# Mutations at the interface of a minibinder and a LexA DNA-binding domain protein

The target is a LexA repressor DNA-binding domain-containing protein from Pseudomonas.

Target sequence: MPASKKPSKPQLETLEHIRQYIAKHGYSPTLADLAELAGVRQNCIAERLGALVKLNLITKTPSIPRSIRPVEHADDSAG

Starting minibinder sequence: PLSVYDKIDKAIKIFENSPSKDYRKLGKAGRKMLKEARKEGLSDDELLDNFFDLINKMGVDDDAEWILIMVIYLD

Predicted structure:
Amino acid sequence: MPASKKPSKPQLETLEHIRQYIAKHGYSPTLADLAELAGVRQNCIAERLGALVKLNLITKTPSIPRSIRPVEHADDSAG
Amino acid sequence: PLSVYDKIDKAIKIFENSPSKDYRKLGKAGRKMLKEARKEGLSDDELLDNFFDLINKMGVDDDAEWILIMVIYLD
């Protein structure tokens, strides 16, 4: 029984910031970019990003800068 | 279960063993920071803030921050 596959409100806020940043700029935000947008410290964003990865809502390509990306068809399309 | 201090030591070892000169330099600076943090008794949050600040100060790419995320929050 899936107990929770939904992000918390702060985690969802961070996911939306990632989507909006990419839509506006054409490239992915860094951790520092996200911290500035949310008005919080970087370790706060780092915790949220870790949670989003565990929820399979974002990916990061190791060793490639600016490679944080939303998983566009995560739970809804896989069904 | 590892403490945040132990996890930071783990990340520092990753940087110290990197083929990248910049990452090794970050690792050496991080080890010095960790020694100072233990001496001063910094909280987990203060320690993490200092390490992220160190990465930003040294101008290493954002993948170094991701390595911290993997070690600290995905472990």

All structures and effects on binding are computed rather than measured, reflecting how a predictive model judges each interface.

## Helix 4 of the binder

The binder bearing M33→L and D63→N is predicted to perform like the starting design, which is the initial reference and remains so. Binder position 33, in helix 2, makes no lasting contact with either side chain. In helix 4, N63 gives up the aspartate's salt bridge to target K60 but still rests against target S63 and hydrogen bonds to its backbone. The negative charge therefore seems dispensable.

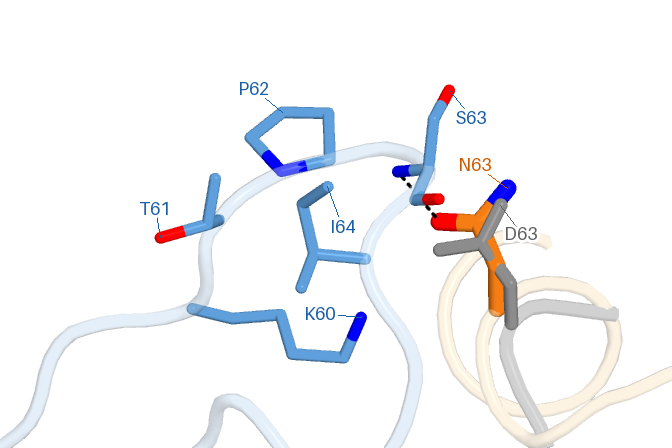
D63→N, with the old side chain in gray, the new one in orange and target residues K60 to I64 in blue. Dashes in these pictures mark polar contacts in a single prediction; the description keeps to bonds found in a majority of the models.

Under I69→K and Y73→H, predicted affinity drops sharply. In the reference, binder I69 lies against target A46 and L49, while Y73 covers target A46 and E47 and hydrogen bonds to the backbone of target N43. The mutant cannot be placed reliably, so its contacts are unknown. Burying a lysine in a nonpolar patch is plausibly costly, although the smaller ring at 73 may contribute.

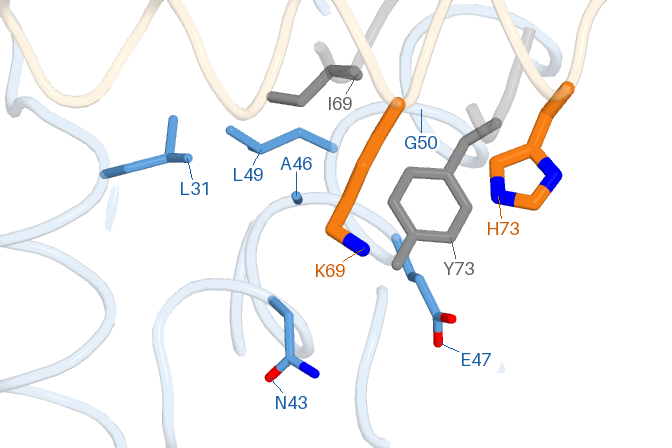
I69→K and Y73→H with target N43, A46, E47 and L49.

With W66→S in place, the modelled binder falls far short of the reference and has no well-defined position on the target. Binder W66 spans target L49, V53, K60 and I68, a surface of branched hydrocarbon side chains and a lysine's aliphatic stem. A small, polar serine cannot cover that area, which suggests that the tryptophan anchors helix 4.

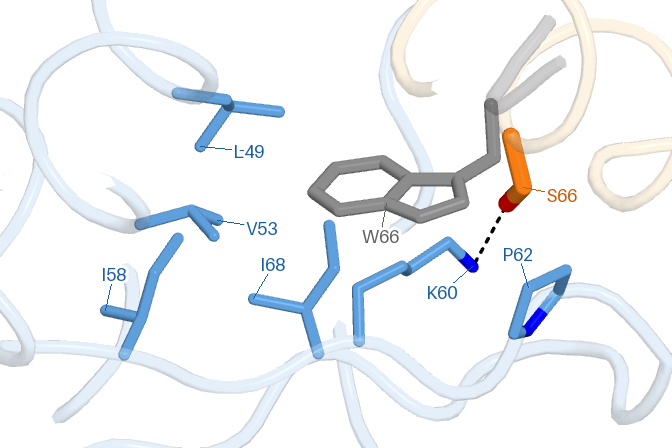
W66→S with target L49, V53, I58, K60 and I68.

The next design combines D61→A and L74→E, a pair predicted to hurt binding. Binder D61, in a loop, only grazes target P65, whereas L74 sits against target G50 and K54. No dependable bound structure emerges for the mutant. Glutamate may be too polar to lie over the glycine, even with a lysine nearby, but its effect cannot be separated from the loop mutation.

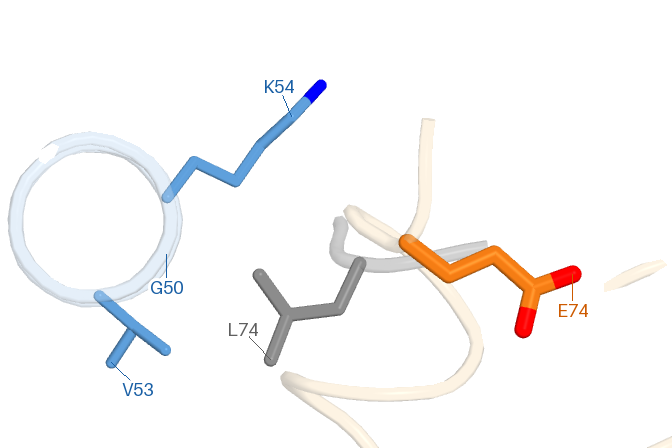
L74→E with target G50, V53 and K54.

## Helices 3 and 4 along target R41 to K54

Carrying D45→S and Y73→F, the binder forms a predicted interaction that roughly matches that of the reference, and neither mutation is kept. In helix 3, D45 only brushes target N43, while S45 hydrogen bonds to it. Binder F73 lacks the hydroxyl and loses the bond to the N43 backbone, but stays on target A46 and E47 and adds a backbone hydrogen bond with target K54. These changes may be minor or may cancel.

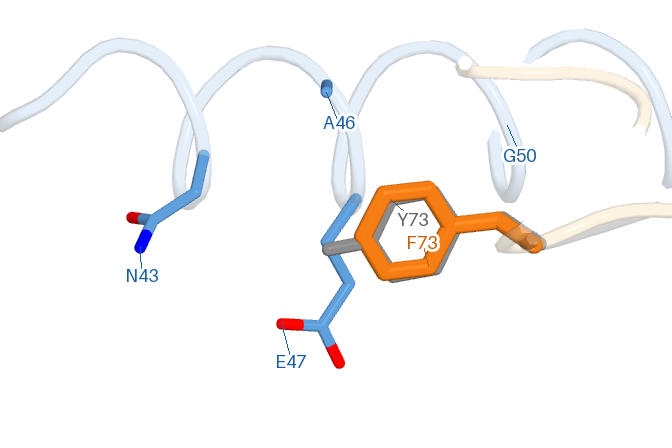
Y73→F with target N43, A46, E47 and G50.

Judged against the reference, the design with D49→S and F52→W has a far looser predicted hold. Binder D49 normally forms a salt bridge with target R41 and a hydrogen bond with target N43, and F52 nestles among target L31, Q42, N43 and A46. The mutant's placement is uncertain. Serine removes the charge and tryptophan may be too bulky for the site, so either could be responsible.

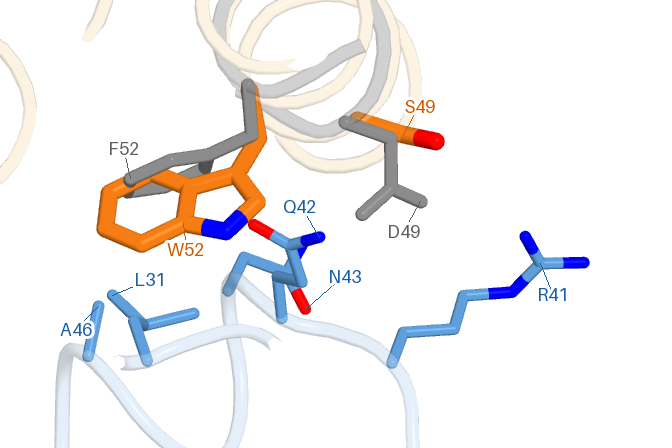
F52→W and D49→S, laid onto the earlier design's pose, with target L31, R41, Q42, N43 and A46.

The binder bearing F52→A and L74→F is predicted to underperform the reference by a wide margin, and no trustworthy complex is obtained. Alanine removes the ring that fills the space between target L31 and A46, while phenylalanine adds bulk opposite target G50 and K54. A cavity at one site and crowding at the other are both plausible.

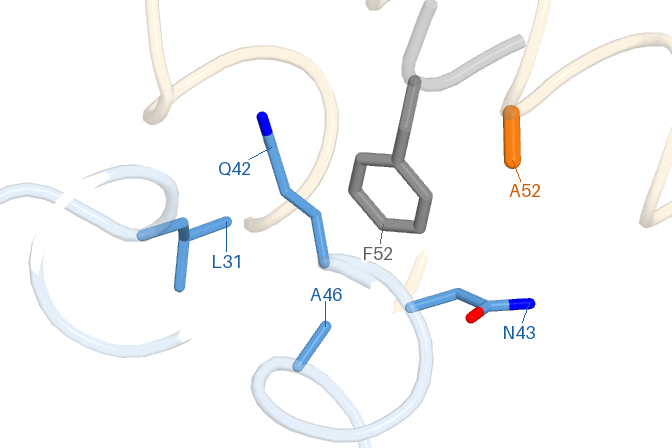
F52→A with target L31, Q42, N43 and A46.

Under E40→K and L74→V, predicted affinity rises, and this design becomes the reference. Binder position 40, in helix 2, has no persistent target contact before or after. V74 keeps the leucine's contact with target G50 but meets target V53 in place of K54. The shorter, branched side chain may fit this nonpolar surface better, though an indirect effect of the charge reversal at 40 cannot be excluded.

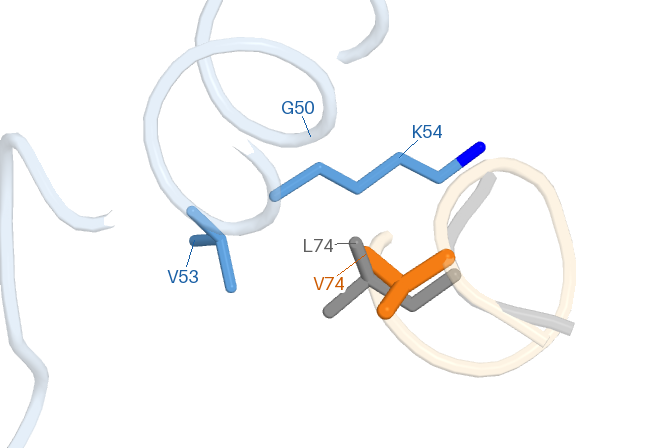
L74→V with target G50, V53 and K54.

With E46→D in place, the binder is predicted to outbind the reference, and the mutation is carried forward. E46 has no stable partner, whereas D46 forms a salt bridge with target R41. Binder D45 and D49 also settle against target N43, and D49 gains a hydrogen bond to its backbone. Since the charge is unchanged, the benefit probably comes from where the shorter side chain holds its carboxylate.

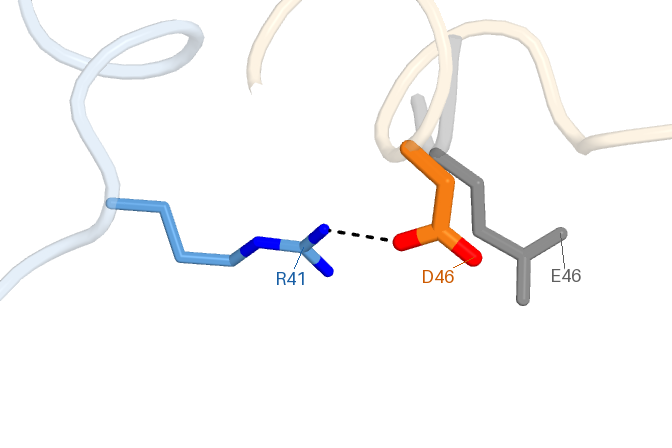
E46→D with target R41.

## The target loop after K60 and the surface around N43

Consider next D62→Q and D63→H. Together they are predicted to weaken binding greatly. In the current reference, both binder aspartates form salt bridges with target K60, and both bridges disappear. Q62 keeps the hydrogen bond to the backbone of target R66 but leaves target P65, and H63 lies against target P62 and S63 without the former backbone bond. Leaving K60 with no polar partner here may account for the loss.

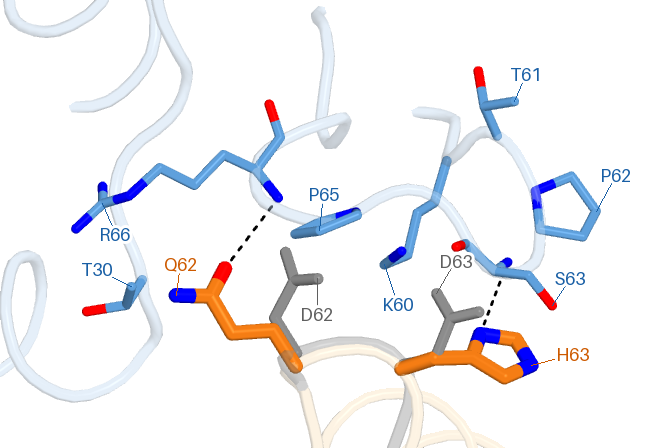
D62→Q and D63→H with target K60, P62, S63, P65 and R66.

Carrying I69→N and Y73→F, the binder forms a much weaker predicted interaction than the reference. N69 touches target A46 and hydrogen bonds to its backbone but no longer reaches target L49, which binder W66 now contacts. Binder F73 and D49 each lose a hydrogen bond to target N43. Because Y73→F is tolerated alongside D45→S, the likelier cause is the polar residue at 69, in line with the lysine design.

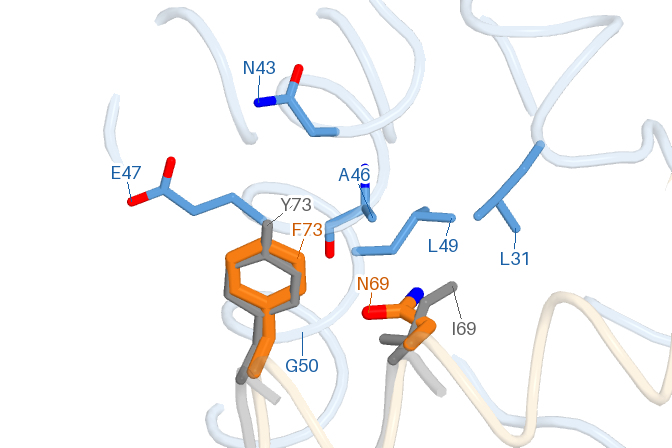
I69→N and Y73→F with target N43, A46, E47 and L49.

Compared with the reference, the design with D49→Q and D63→K has a looser computed hold. Binder Q49 still touches target R41 and bonds to the backbone of target N43, but the salt bridge and the other N43 contacts are gone, as is the packing of binder D45. K63 rests on target P62 and S63 and replaces the salt bridge to target K60 with a like charge. Both mutations plausibly erode charge complementarity.

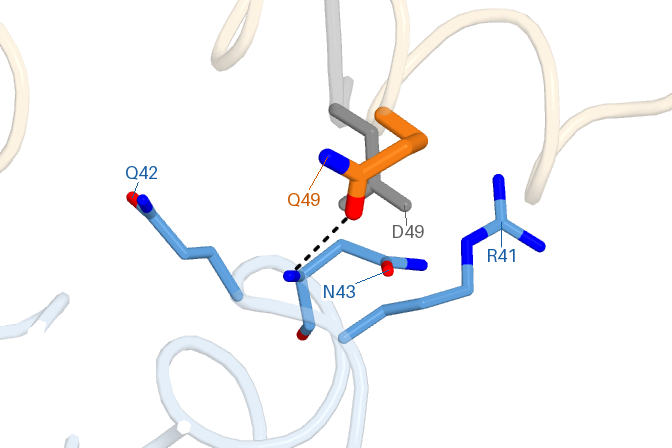
D49→Q with target R41, Q42 and N43.

The binder bearing P1→S and D63→N is predicted to outperform the reference and takes its place. Neither residue at binder position 1 engages the target steadily. N63 exchanges the salt bridge to target K60 for a hydrogen bond and lies against target S63, while binder D62 gains packing with target R66. A neutral amide may suit this loop, but D63→N gives no gain when paired earlier with M33→L, so the accompanying mutations may matter.

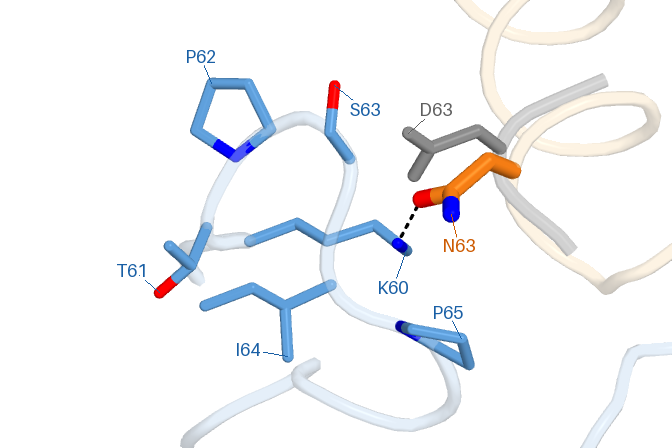
D63→N with target K60, P62, S63 and P65.

Under D46→E and N63→D, which restore two starting residues, predicted affinity falls. Binder E46 loses the salt bridge to target R41, while D63 regains one with target K60 but leaves target S63. Binder D45, D53 and D62 also lose contacts with target N43, Q42 and R66, respectively. The result agrees with the isolated benefit of aspartate at 46, though the share due to position 63 is unresolved.

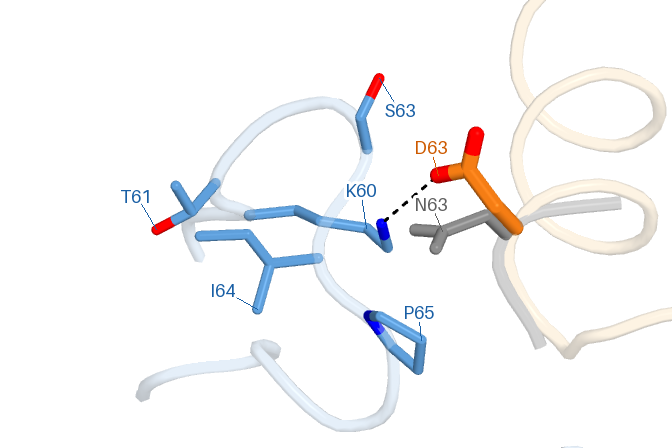
N63→D with target K60, S63 and P65.

## The site between target L31, Q42 and A46 and its surroundings

With F52→Y in place, the modelled binder about matches the reference, which keeps its phenylalanine. Tyrosine preserves the ring's contacts with target L31, Q42 and A46 and adds packing and a hydrogen bond to target N43. Around that asparagine, binder D45 and Y73 gain hydrogen bonds while D49 loses one. The hydroxyl seems to rearrange the polar network without strengthening it overall.

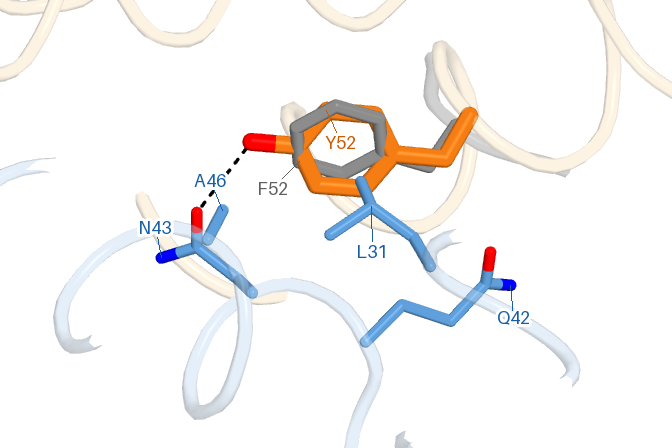
F52→Y with target L31, Q42, N43 and A46.

Another mutation at this position is F52→E, which is predicted to harm binding severely. Glutamate touches only target N43, abandoning L31, Q42 and A46. Binder D45 and L48 also come away from N43, and the salt bridge between binder D46 and target R41 breaks. The aromatic ring thus appears to seat helix 3 for its polar contacts as well as supplying nonpolar surface.

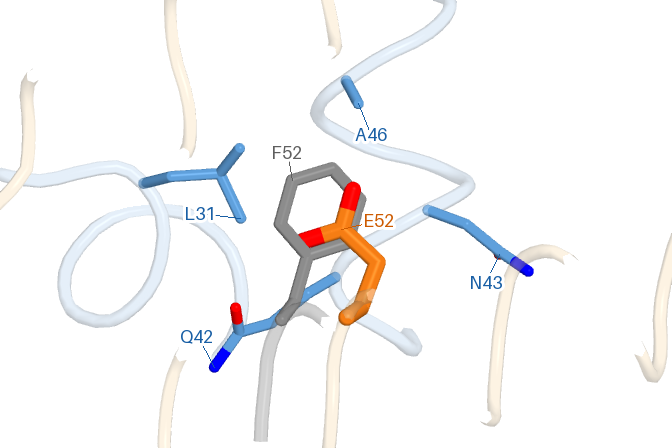
F52→E with target L31, Q42, N43 and A46.

Carrying D53→T and D62→Q, the binder is expected to interact far more weakly than the reference. Binder T53 loses the aspartate's hydrogen bond to target Q42 and scarcely reaches it. Q62 keeps its contacts with target R66 but shifts from target P65 to T30. These modest changes do not fully explain so large a drop. Both designs containing D62→Q fare poorly, but neither isolates it.

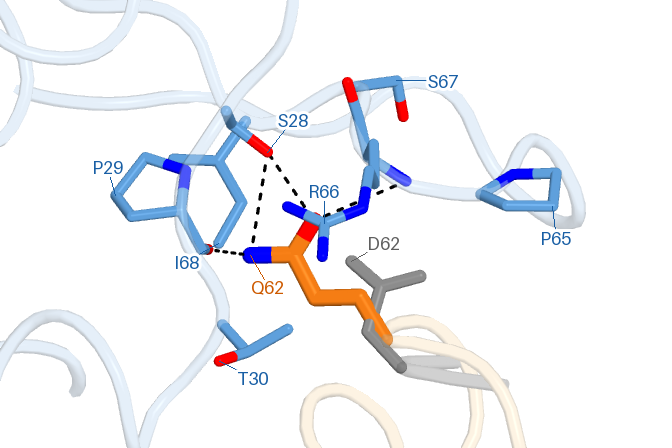
D62→Q with target T30, P65 and R66.

Judged against the reference, the design with D45→L and I69→V has a looser predicted grip. Binder L45 trades packing against target N43 for a backbone hydrogen bond, and V69 still meets target A46 and L49. Elsewhere, binder M70 parts from target V53, and binder D53 loses its bond to target Q42. Valine may fill the patch less completely, or leucine may disturb helix 3; the contacts do not settle which.

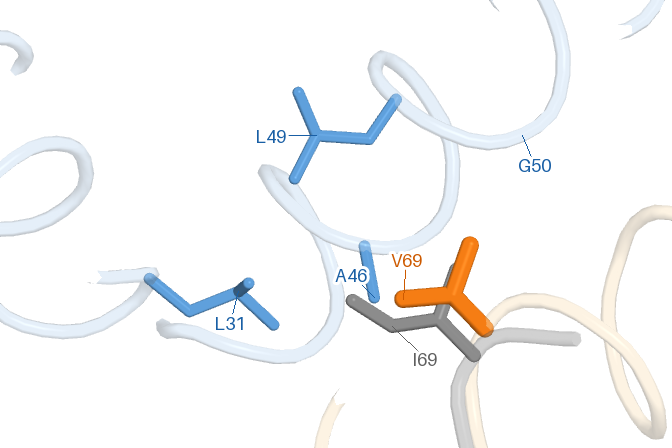
I69→V with target L31, A46, L49 and G50.

The binder bearing F52→S and D53→L is predicted to perform far below the reference. S52 only skims target Q42 and N43, and L53 has no regular partner in place of the bond to Q42. Binder D49 also loses its hydrogen bonding to N43. As in the alanine and glutamate designs, removing the ring is a likely cause, although the leucine may add to it.

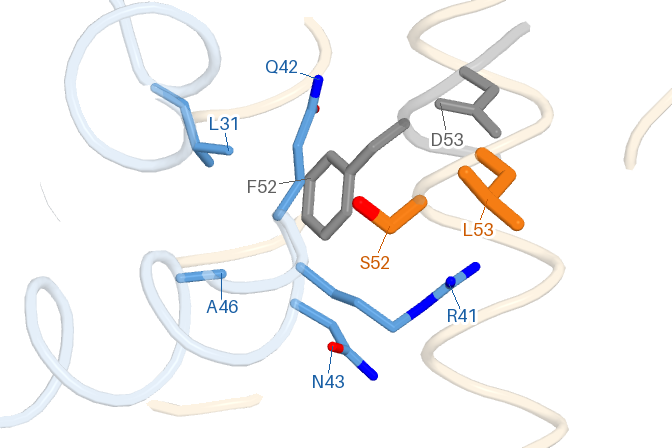
F52→S and D53→L with target L31, Q42, N43 and A46.

## The interface as a whole

The best design carries P1→S, E40→K, E46→D, D63→N and L74→V. It is predicted to bind far better than the starting design, and its interface is modelled with confidence.

Best design sequence: SLSVYDKIDKAIKIFENSPSKDYRKLGKAGRKMLKEARKKGLSDDDLLDNFFDLINKMGVDDNAEWILIMVIYVD

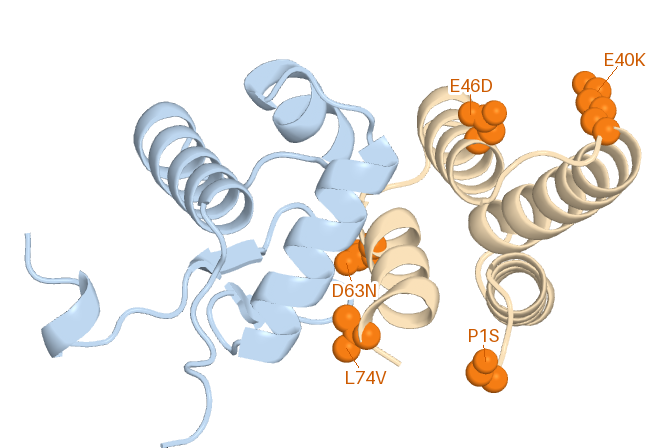
The whole complex, with the target in pale blue, the binder in pale orange and side chains that differ from the start as orange spheres.

For this target, the predictions favor a nonpolar core presented by binder helices 3 and 4. Position 52 calls for phenylalanine or tyrosine against target L31, Q42 and A46, and position 66 for tryptophan against target V53, I58, K60 and I68. These are the sites where a single polar replacement causes a large predicted loss. Paired mutations give less direct support for isoleucine at 69, tyrosine or phenylalanine at 73, and a compact valine at 74 over target G50 and V53.

Around that core, the predictions favor short polar side chains. Binder aspartates at 46 and 49 pair with target R41, and at 46 even the longer glutamate does less well. Binder D53 and N56 hydrogen bond to target Q42, although N56 is untested. At target K60 and the loop that follows it, the preferred binder combination is aspartate at 62 with asparagine at 63.

The predictions disfavor small or charged replacements for the aromatic anchors. Subject to the uncertainty of paired mutations, they also argue against tryptophan at binder position 52, polar residues at 69, glutamate at 74, removal of the aspartates at 49, 53 and 62, and histidine or lysine at 63.